The target is a rhodanese-like domain-containing protein from Chloroflexota, or possibly one domain of it.

Target sequence: MKHLILEVFMMKTITREELKRRLDLRERIQLVMVLKDWAFESLHIPGSVHYDSYYSLAEAAKTLSPDEEIIVYCANPACPASYRAYHFLKSLGFRNVFRYSGGIEDWMNAGYPLEGSLAGEPAWAAA

Its binding site is a largely helical surface, against which an 83-residue miniprotein lays its first and third helices. All structures and outcomes described here are computed, and none has been measured in an experiment.

Starting binder: DKEDIKRYANAFLKMVKTILEEEKALKGKNKPKFDKFDKKFDKLYKRAEKYKEKVENSKDAKKYLKKIAKIVEDLEKILDEAQ

Co-folded model of the target and the binder:
Amino acid sequence: MKHLILEVFMMKTITREELKRRLDLRERIQLVMVLKDWAFESLHIPGSVHYDSYYSLAEAAKTLSPDEEIIVYCANPACPASYRAYHFLKSLGFRNVFRYSGGIEDWMNAGYPLEGSLAGEPAWAAA
Amino acid sequence: DKEDIKRYANAFLKMVKTILEEEKALKGKNKPKFDKFDKKFDKLYKRAEKYKEKVENSKDAKKYLKKIAKIVEDLEKILDEAQ
């Protein structure tokens, strides 16, 4: 338990405001959504990439510098997938991995831009 | 190549260990339903260790790497369903 608690406290995180700022400034980051295909296709943060397995993520990551900024997120703070992806990428040698703990739920609550089949539907089409 | 495969195998085995630590933490929060999973978790961990040895010593390294990756996915599913 102490080791898990220490690991959580040492985890690098990023807030929705800082993530929004970096995206608005078009900063060079790798934004990875770690949810199922249907969730990504439905709704995701603009600029996100998605991989259907840790194996696919590792293959894609081969072209990245170990100092590349990588931000992982999933649905909300209780979703464990981004914790696990964070540790996986750290174990591959990436030094600048961050977890966006709030996830898609926090992003939606802020009213920030979204992409996907459900994003940006005209009010007329939804009505 | 072989160095990439070894790195992946180490990363996946670390994932198995991370999931085992998550299970221990949940048991400490008075979740006795995890007791029935202990035996299965131990079996899968030991199997992952054996596959890691085969990744390092076998001509079929990619085959065993995929088997470790599957164990990670199986452990995640069991842990998430138990919560």

In the starting complex, binder Arg7, Tyr8, Ala11, Phe12 and Met15 of helix 1 cover a mostly hydrophobic patch that includes target Tyr54, Tyr55, Phe88 and Leu92. From helix 3, binder Leu65 meets target Tyr55, while Val72 and Glu76 meet Tyr54. Binder Glu22, Glu76 and Asp80 form salt bridges with target Arg84. This design is the initial running best, and each mutant is made from, and compared with, the running best of the moment.

The first mutant, Asp4 to Gln with Phe12 to Trp, leaves predicted affinity about the same. Neither side chain at position 4 of helix 1 holds on to the target. The tryptophan takes over the phenylalanine's contacts with target Tyr54, Tyr55 and Phe88, while binder Leu65 loses touch with Tyr55. The larger ring seems to fit without benefit, and the starting design is retained.

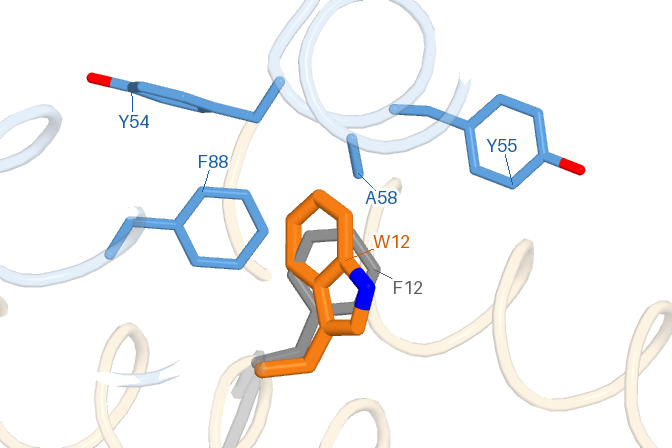
Phe12 to Trp beside target Tyr54, Tyr55, Ala58 and Phe88, with the old side chain gray, the new one orange and target residues blue. In every panel, a dashed line is a polar contact in that particular model; only those that persist from model to model count as bonds in the text.

Arg7 to Ala with Glu73 to Met is expected to reduce affinity sharply. Arg7 had rested against target Leu92, and Glu73, in helix 3, had grazed target Ser53. Alanine gives up most of the arginine's reach and methionine removes a charge, but the mutant cannot be placed reliably on the target and neither replacement can be singled out.

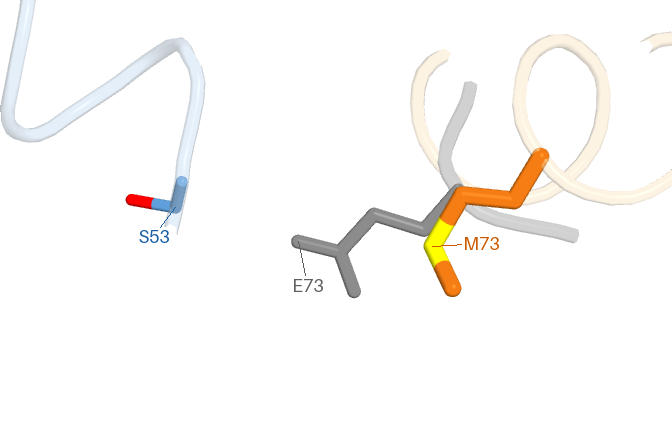
Glu73 to Met near target Ser53.

With Ala11 to Val and Glu76 to Leu, the modelled interaction gets much weaker, and no dependable binding arrangement emerges. Valine may crowd the spot where Ala11 sat against target Phe88 and Leu92. Leucine can supply neither the glutamate's hydrogen bond to target Tyr54 nor its salt bridge to Arg84.

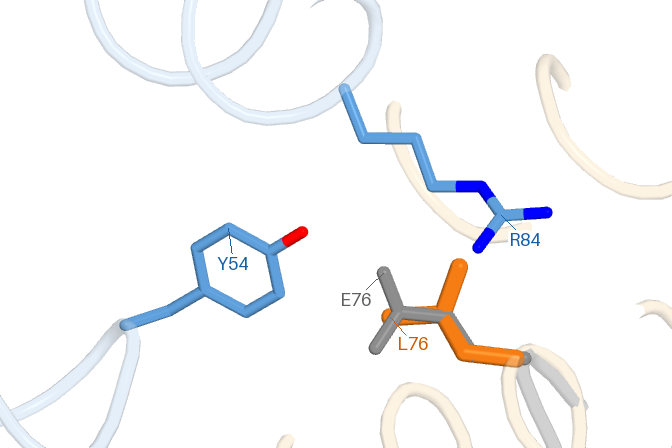
Glu76 to Leu, laid onto the earlier design's pose, with target Tyr54 and Arg84.

Lys14 to Gln with Thr18 to Asp, both in helix 1, is predicted to stabilize the complex, and this mutant becomes the running best. Lys14 had only brushed target Ser91, and neither Thr18 nor either new residue makes a lasting contact with the target. The pair makes the binder more negative, but the contacts do not explain the gain.

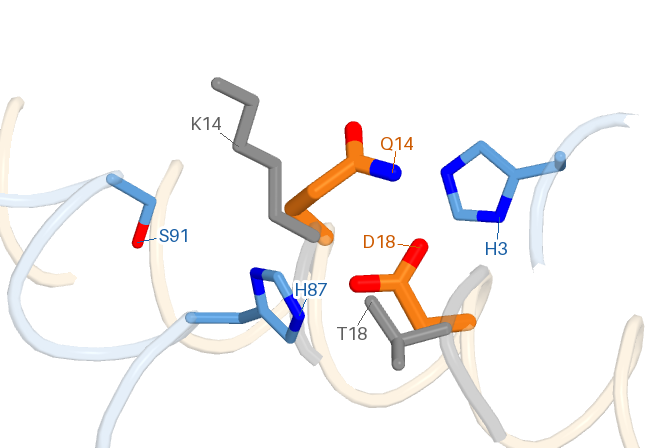
Lys14 to Gln and Thr18 to Asp, with target His3, His87 and Ser91.

Leu65 to Lys with Glu76 to Tyr is predicted to destabilize the complex severely, leaving the binder's position uncertain. Lysine puts a charge where leucine made a nonpolar contact with target Tyr55. Tyrosine puts a bulky, neutral ring where the carboxylate linked target Tyr54 and Arg84. Either could account for the loss.

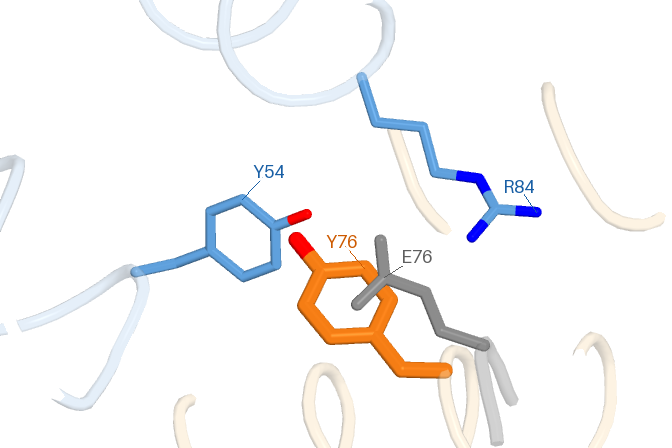
Glu76 to Tyr, laid onto the earlier design's pose, with target Tyr54 and Arg84.

Phe12 to Ala, made alone, greatly weakens the modelled interaction. The phenyl ring had nestled among target Tyr54, Tyr55 and Phe88, and without it the prediction settles on no clear arrangement. In this background, a methyl group apparently cannot make up for the lost aromatic surface.

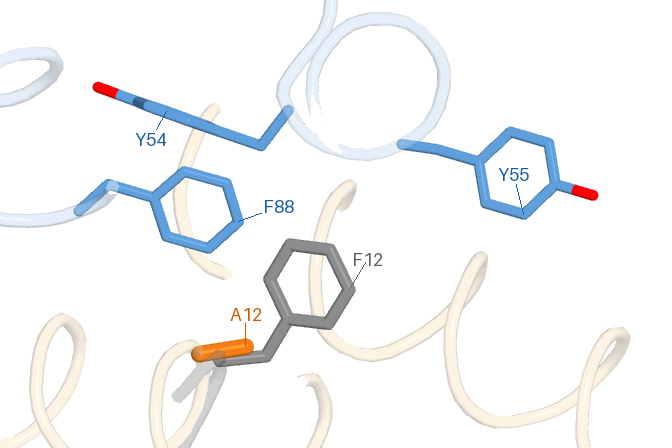
Phe12 to Ala, with target Tyr54, Tyr55 and Phe88.

For Glu22 to Tyr with Glu76 to Arg, expected affinity falls steeply and the docking becomes unreliable. Both glutamates had paired with target Arg84, one from each of the binder's contact helices. The mutant removes both negative charges and brings a positive one close to that arginine, which plausibly turns attraction into repulsion.

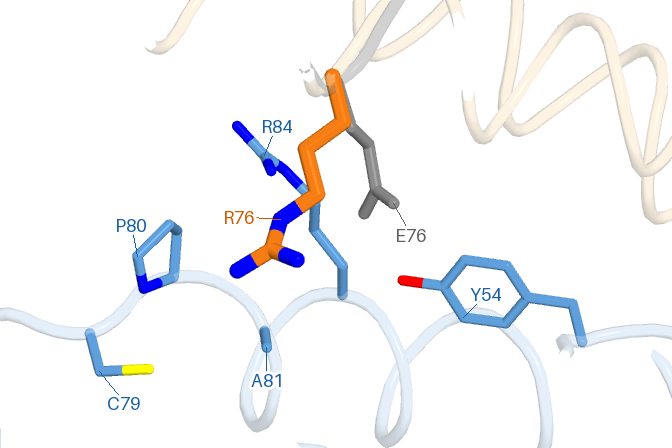
Glu76 to Arg, laid onto the earlier design's pose, with target Tyr54, Cys79, Pro80, Ala81 and Arg84.

Ala11 to Tyr is expected to reduce affinity. The alanine had touched target Phe88, Ser91 and Leu92, and the tyrosine keeps Phe88 and Ser91 only. Binder Arg7 also leaves Leu92, Tyr8 loses its hydrogen bond to the backbone of target Ala58, and Asp80 loses its salt bridge to Arg84. New contacts of binder Tyr8 with Phe88 and Ile19 with Arg84 do not compensate. The ring is probably too large for this close approach of helix 1.

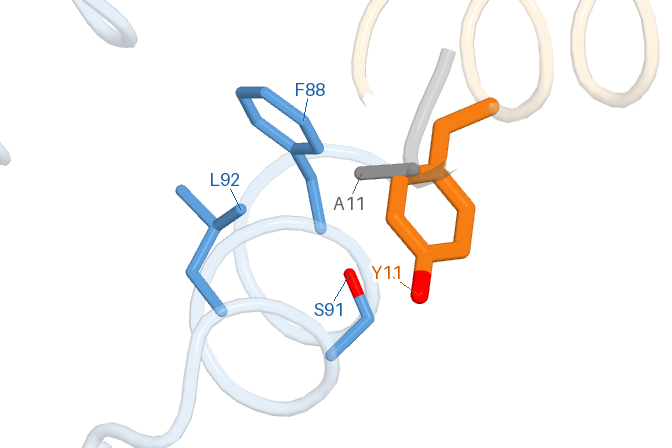
Ala11 to Tyr, with target Phe88, Ser91 and Leu92.

The modelled interaction becomes far weaker with Arg7 to Phe and Glu76 to Phe, and no trustworthy complex is obtained. In the running best, Arg7 lies against target Leu92 and hydrogen-bonds to its backbone, while Glu76 bonds to target Tyr54 and Arg84. Phenyl rings offer hydrophobic surface but can reproduce none of these polar links.

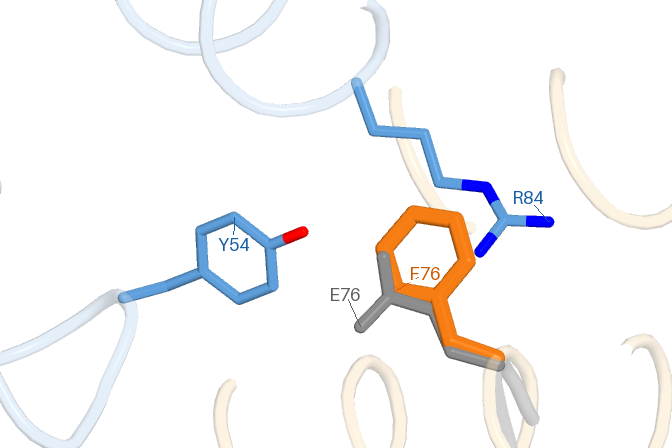
Glu76 to Phe, laid onto the earlier design's pose, with target Tyr54 and Arg84.

Glu76 to Lys is predicted to destabilize the complex strongly, again without a well-defined placement. This mutant isolates position 76. Lysine cannot accept a hydrogen bond from target Tyr54, and its charge should repel target Arg84. Losing the carboxylate may therefore also contribute to the earlier paired losses involving this position.

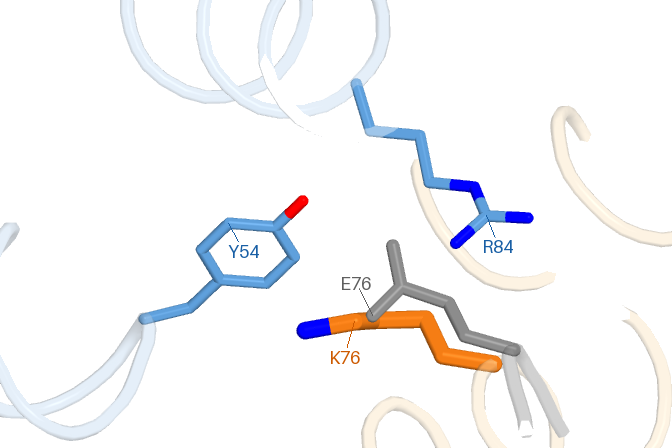
Glu76 to Lys, with target Tyr54 and Arg84.

Combining Phe12 to Val with Val72 to Tyr brings a large drop in predicted affinity. Both original residues had contacted target Tyr54, with Phe12 also reaching Tyr55 and Phe88. Moving the aromatic bulk from helix 1 to helix 3 does not appear to preserve that fit, although the mutant's placement is too doubtful to show why.

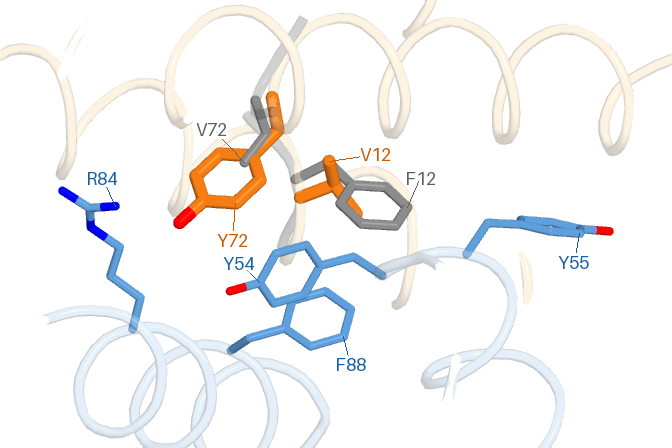
Phe12 to Val and Val72 to Tyr, with target Tyr54, Tyr55, Arg84 and Phe88.

Gln14 to Lys with Phe41 to Tyr is expected to enhance affinity, giving a new running best that also retains Asp18. The restored lysine lightly touches target Ser91, while position 41, in helix 2, stays out of the interface with either ring. Binder Glu76 even loses its salt bridge to target Arg84, so the contacts offer no clear reason for the improvement.

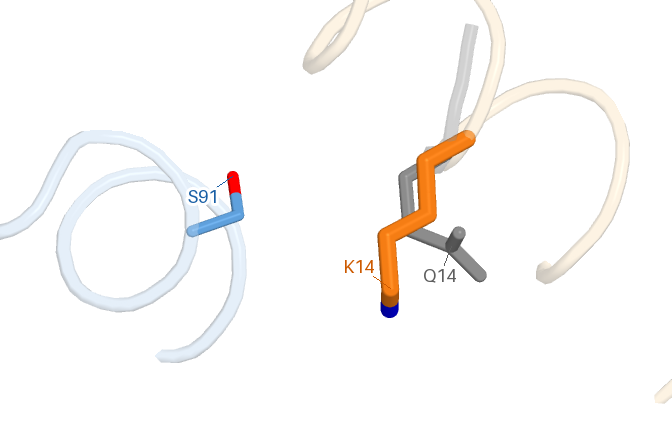
Gln14 to Lys near target Ser91.

Ala11 to Asp with Glu73 to Ile makes the modelled interaction much weaker and leaves the binding geometry unresolved. Aspartate would place a charge against the nonpolar target residues Phe88 and Leu92. Glu73 by now lies against target Ser53 and Tyr54 and hydrogen-bonds to the Tyr54 backbone, a bond that an isoleucine side chain cannot make.

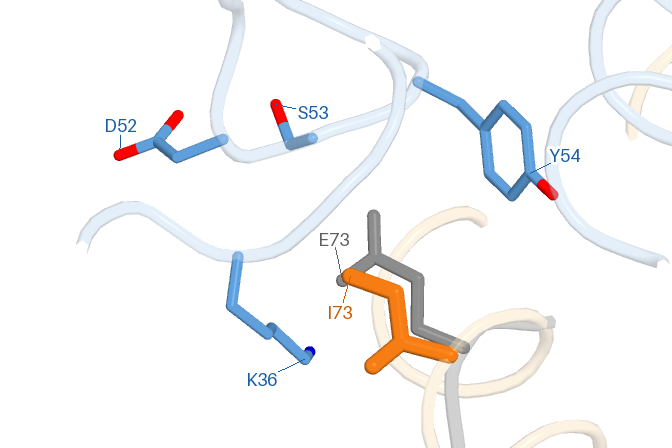
Glu73 to Ile, laid onto the earlier design's pose, with target Lys36, Asp52, Ser53 and Tyr54.

Arg7 to Ile on its own is expected to reduce affinity substantially. Isoleucine does make a nonpolar contact with target Leu92, but the arginine's hydrogen bond to that residue's backbone is gone. Hydrophobic contact alone thus seems insufficient here, perhaps because this edge of the site suits a long side chain with a charged tip.

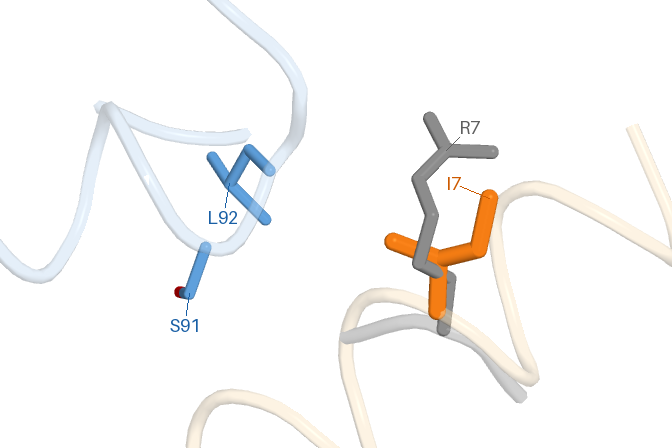
Arg7 to Ile, with target Ser91 and Leu92.

Arg7 to Met with Glu76 to Met is predicted to destabilize the complex markedly. Met7 makes no persistent target contact. Met76 lies against target Arg84, with a hydrogen bond involving backbone, but gives up Tyr54. The binder shifts, bringing its Ala11 and Lys14 onto target Ser91 and its Met15 onto His87, while Glu22 loses its salt bridge to Arg84. The added contacts apparently do not repay the lost polar ones.

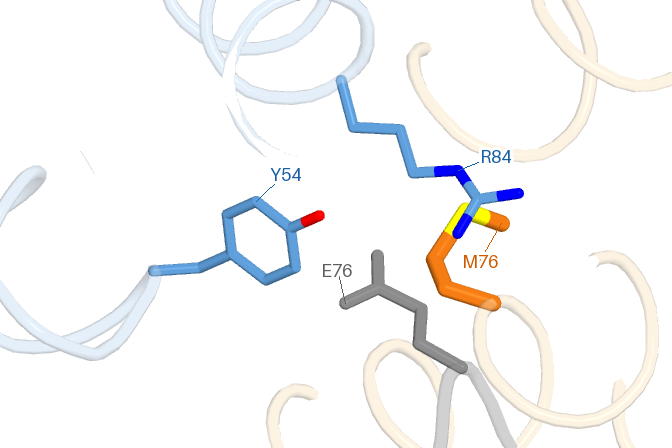
Glu76 to Met, with target Tyr54 and Arg84.

Phe12 to Ala, now made with Lys14 and Tyr41 present, makes the modelled interaction much stronger and becomes the running best. The alanine only skims target Phe88, but the binder repositions so that its Tyr8 reaches target Tyr54, which the phenyl ring used to touch. Tyr8 leaves target Ala58 and Leu92, and Arg7 loses its backbone hydrogen bond to Leu92. Binder Asp4 arrives against target Lys62, though also near the like-charged Glu59.

Removing the ring probably lets helix 1 settle differently. The same replacement was highly unfavorable with Gln14 and Phe41, so the benefit depends on the background, in a way the contacts do not explain.

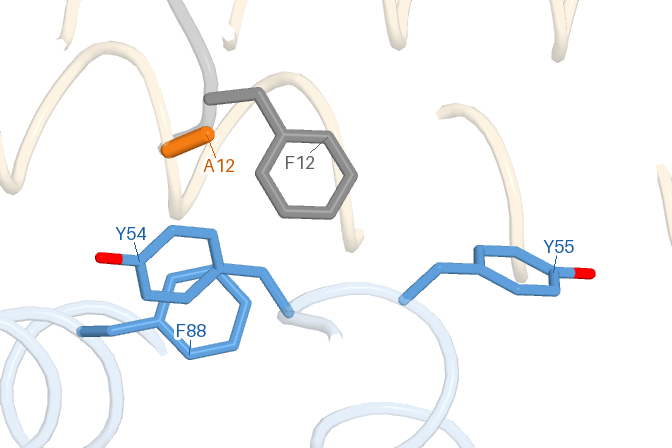
Phe12 to Ala, with target Tyr54, Tyr55 and Phe88.

With Lys46 to Glu, predicted affinity declines. Neither side chain at this helix 2 position engages the target, yet binder Ala25 loses its contact with target Phe9. The charge reversal may act indirectly through the binder's own structure, but no direct cause is evident.

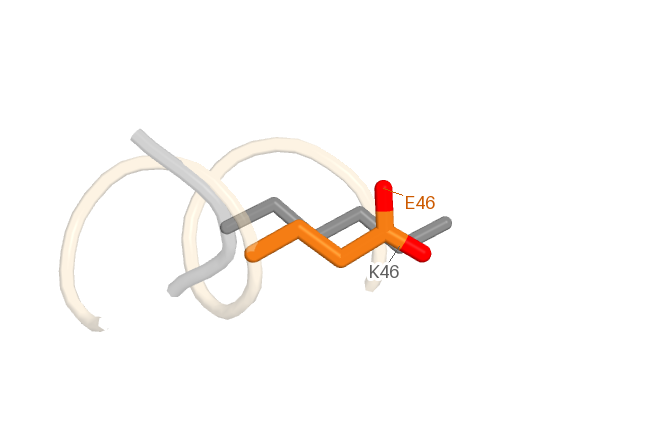
Lys46 to Glu, with the old binder laid onto the new pose and no target residue close enough to draw.

Glu22 to Asp with Leu65 to Lys is expected to reduce affinity greatly. In the repositioned binder, Glu22 lies against target Phe9 and Tyr83 and hydrogen-bonds to Tyr83 and His87. The shorter aspartate keeps only the His87 bond, and Lys65 scarcely reaches target Tyr55. Binder Glu76 moves from target Tyr54 onto Arg84, and Asp80 loses its salt bridge to that arginine. Reach at position 22 and nonpolar character at 65 may both matter, but this mutant does not separate them.

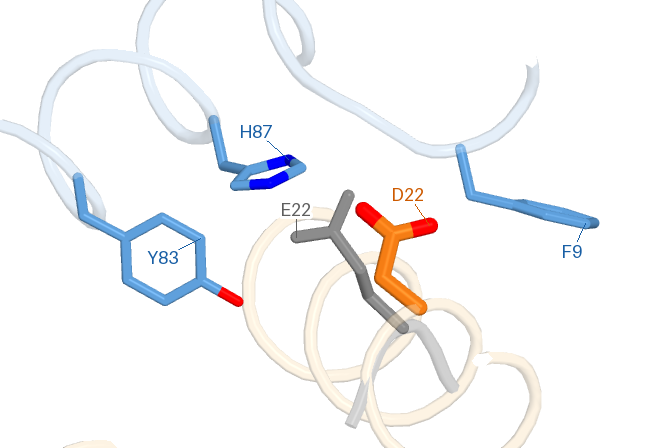
Glu22 to Asp, with target Phe9, Tyr83 and His87.

The best design overall carries Phe12 to Ala, Thr18 to Asp and Phe41 to Tyr, with position 14 back at its original lysine. It is predicted to bind far more strongly than the starting design, and its interface is modelled with confidence.

Final binder: DKEDIKRYANAALKMVKDILEEEKALKGKNKPKFDKFDKKYDKLYKRAEKYKEKVENSKDAKKYLKKIAKIVEDLEKILDEAQ

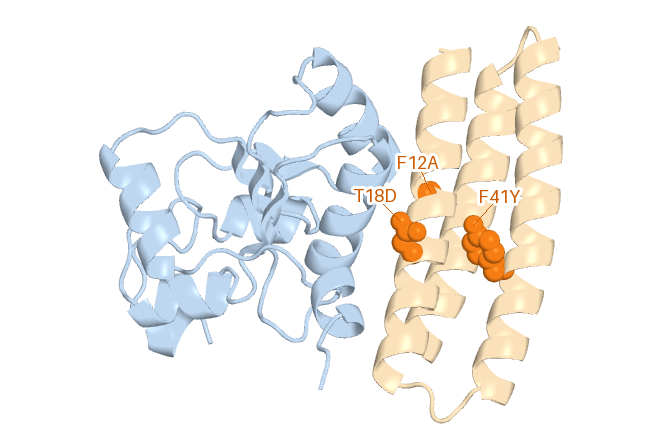
The whole final complex, with the target pale blue, the binder pale orange and the side chains that differ from the start as orange spheres.

Against this target, the predictions favor aromatic and aliphatic side chains over the hydrophobic patch. Binder Tyr8 covers target Tyr54, Tyr55 and Phe88, Met15 spans Tyr54, Arg84, His87 and Phe88, and Ile19 meets Tyr83, Arg84 and His87. Leu65 and Val72 support the two tyrosines of the patch from helix 3. Position 11 is best kept small against target Phe88, Ser91 and Leu92. Alanine is favored at position 12 in the background containing Lys14 and Tyr41, whereas the earlier background prefers an aromatic ring.

Around this core, the predictions favor arginine at binder position 7 beside target Leu92, and carboxylates facing the target's polar groups. Binder Glu76 links target Tyr54 and Arg84, Asp80 also pairs with Arg84, Glu22 reaches Tyr83 and His87, and Asp4 pairs with Lys62. Single replacements argue against a positive charge at 76, a bulky ring at 11, isoleucine at 7 and charge reversal at 46. Paired replacements suggest, less firmly, avoiding nonpolar residues at 73 and 76, a shorter acid at 22 and a charge at 11 or 65.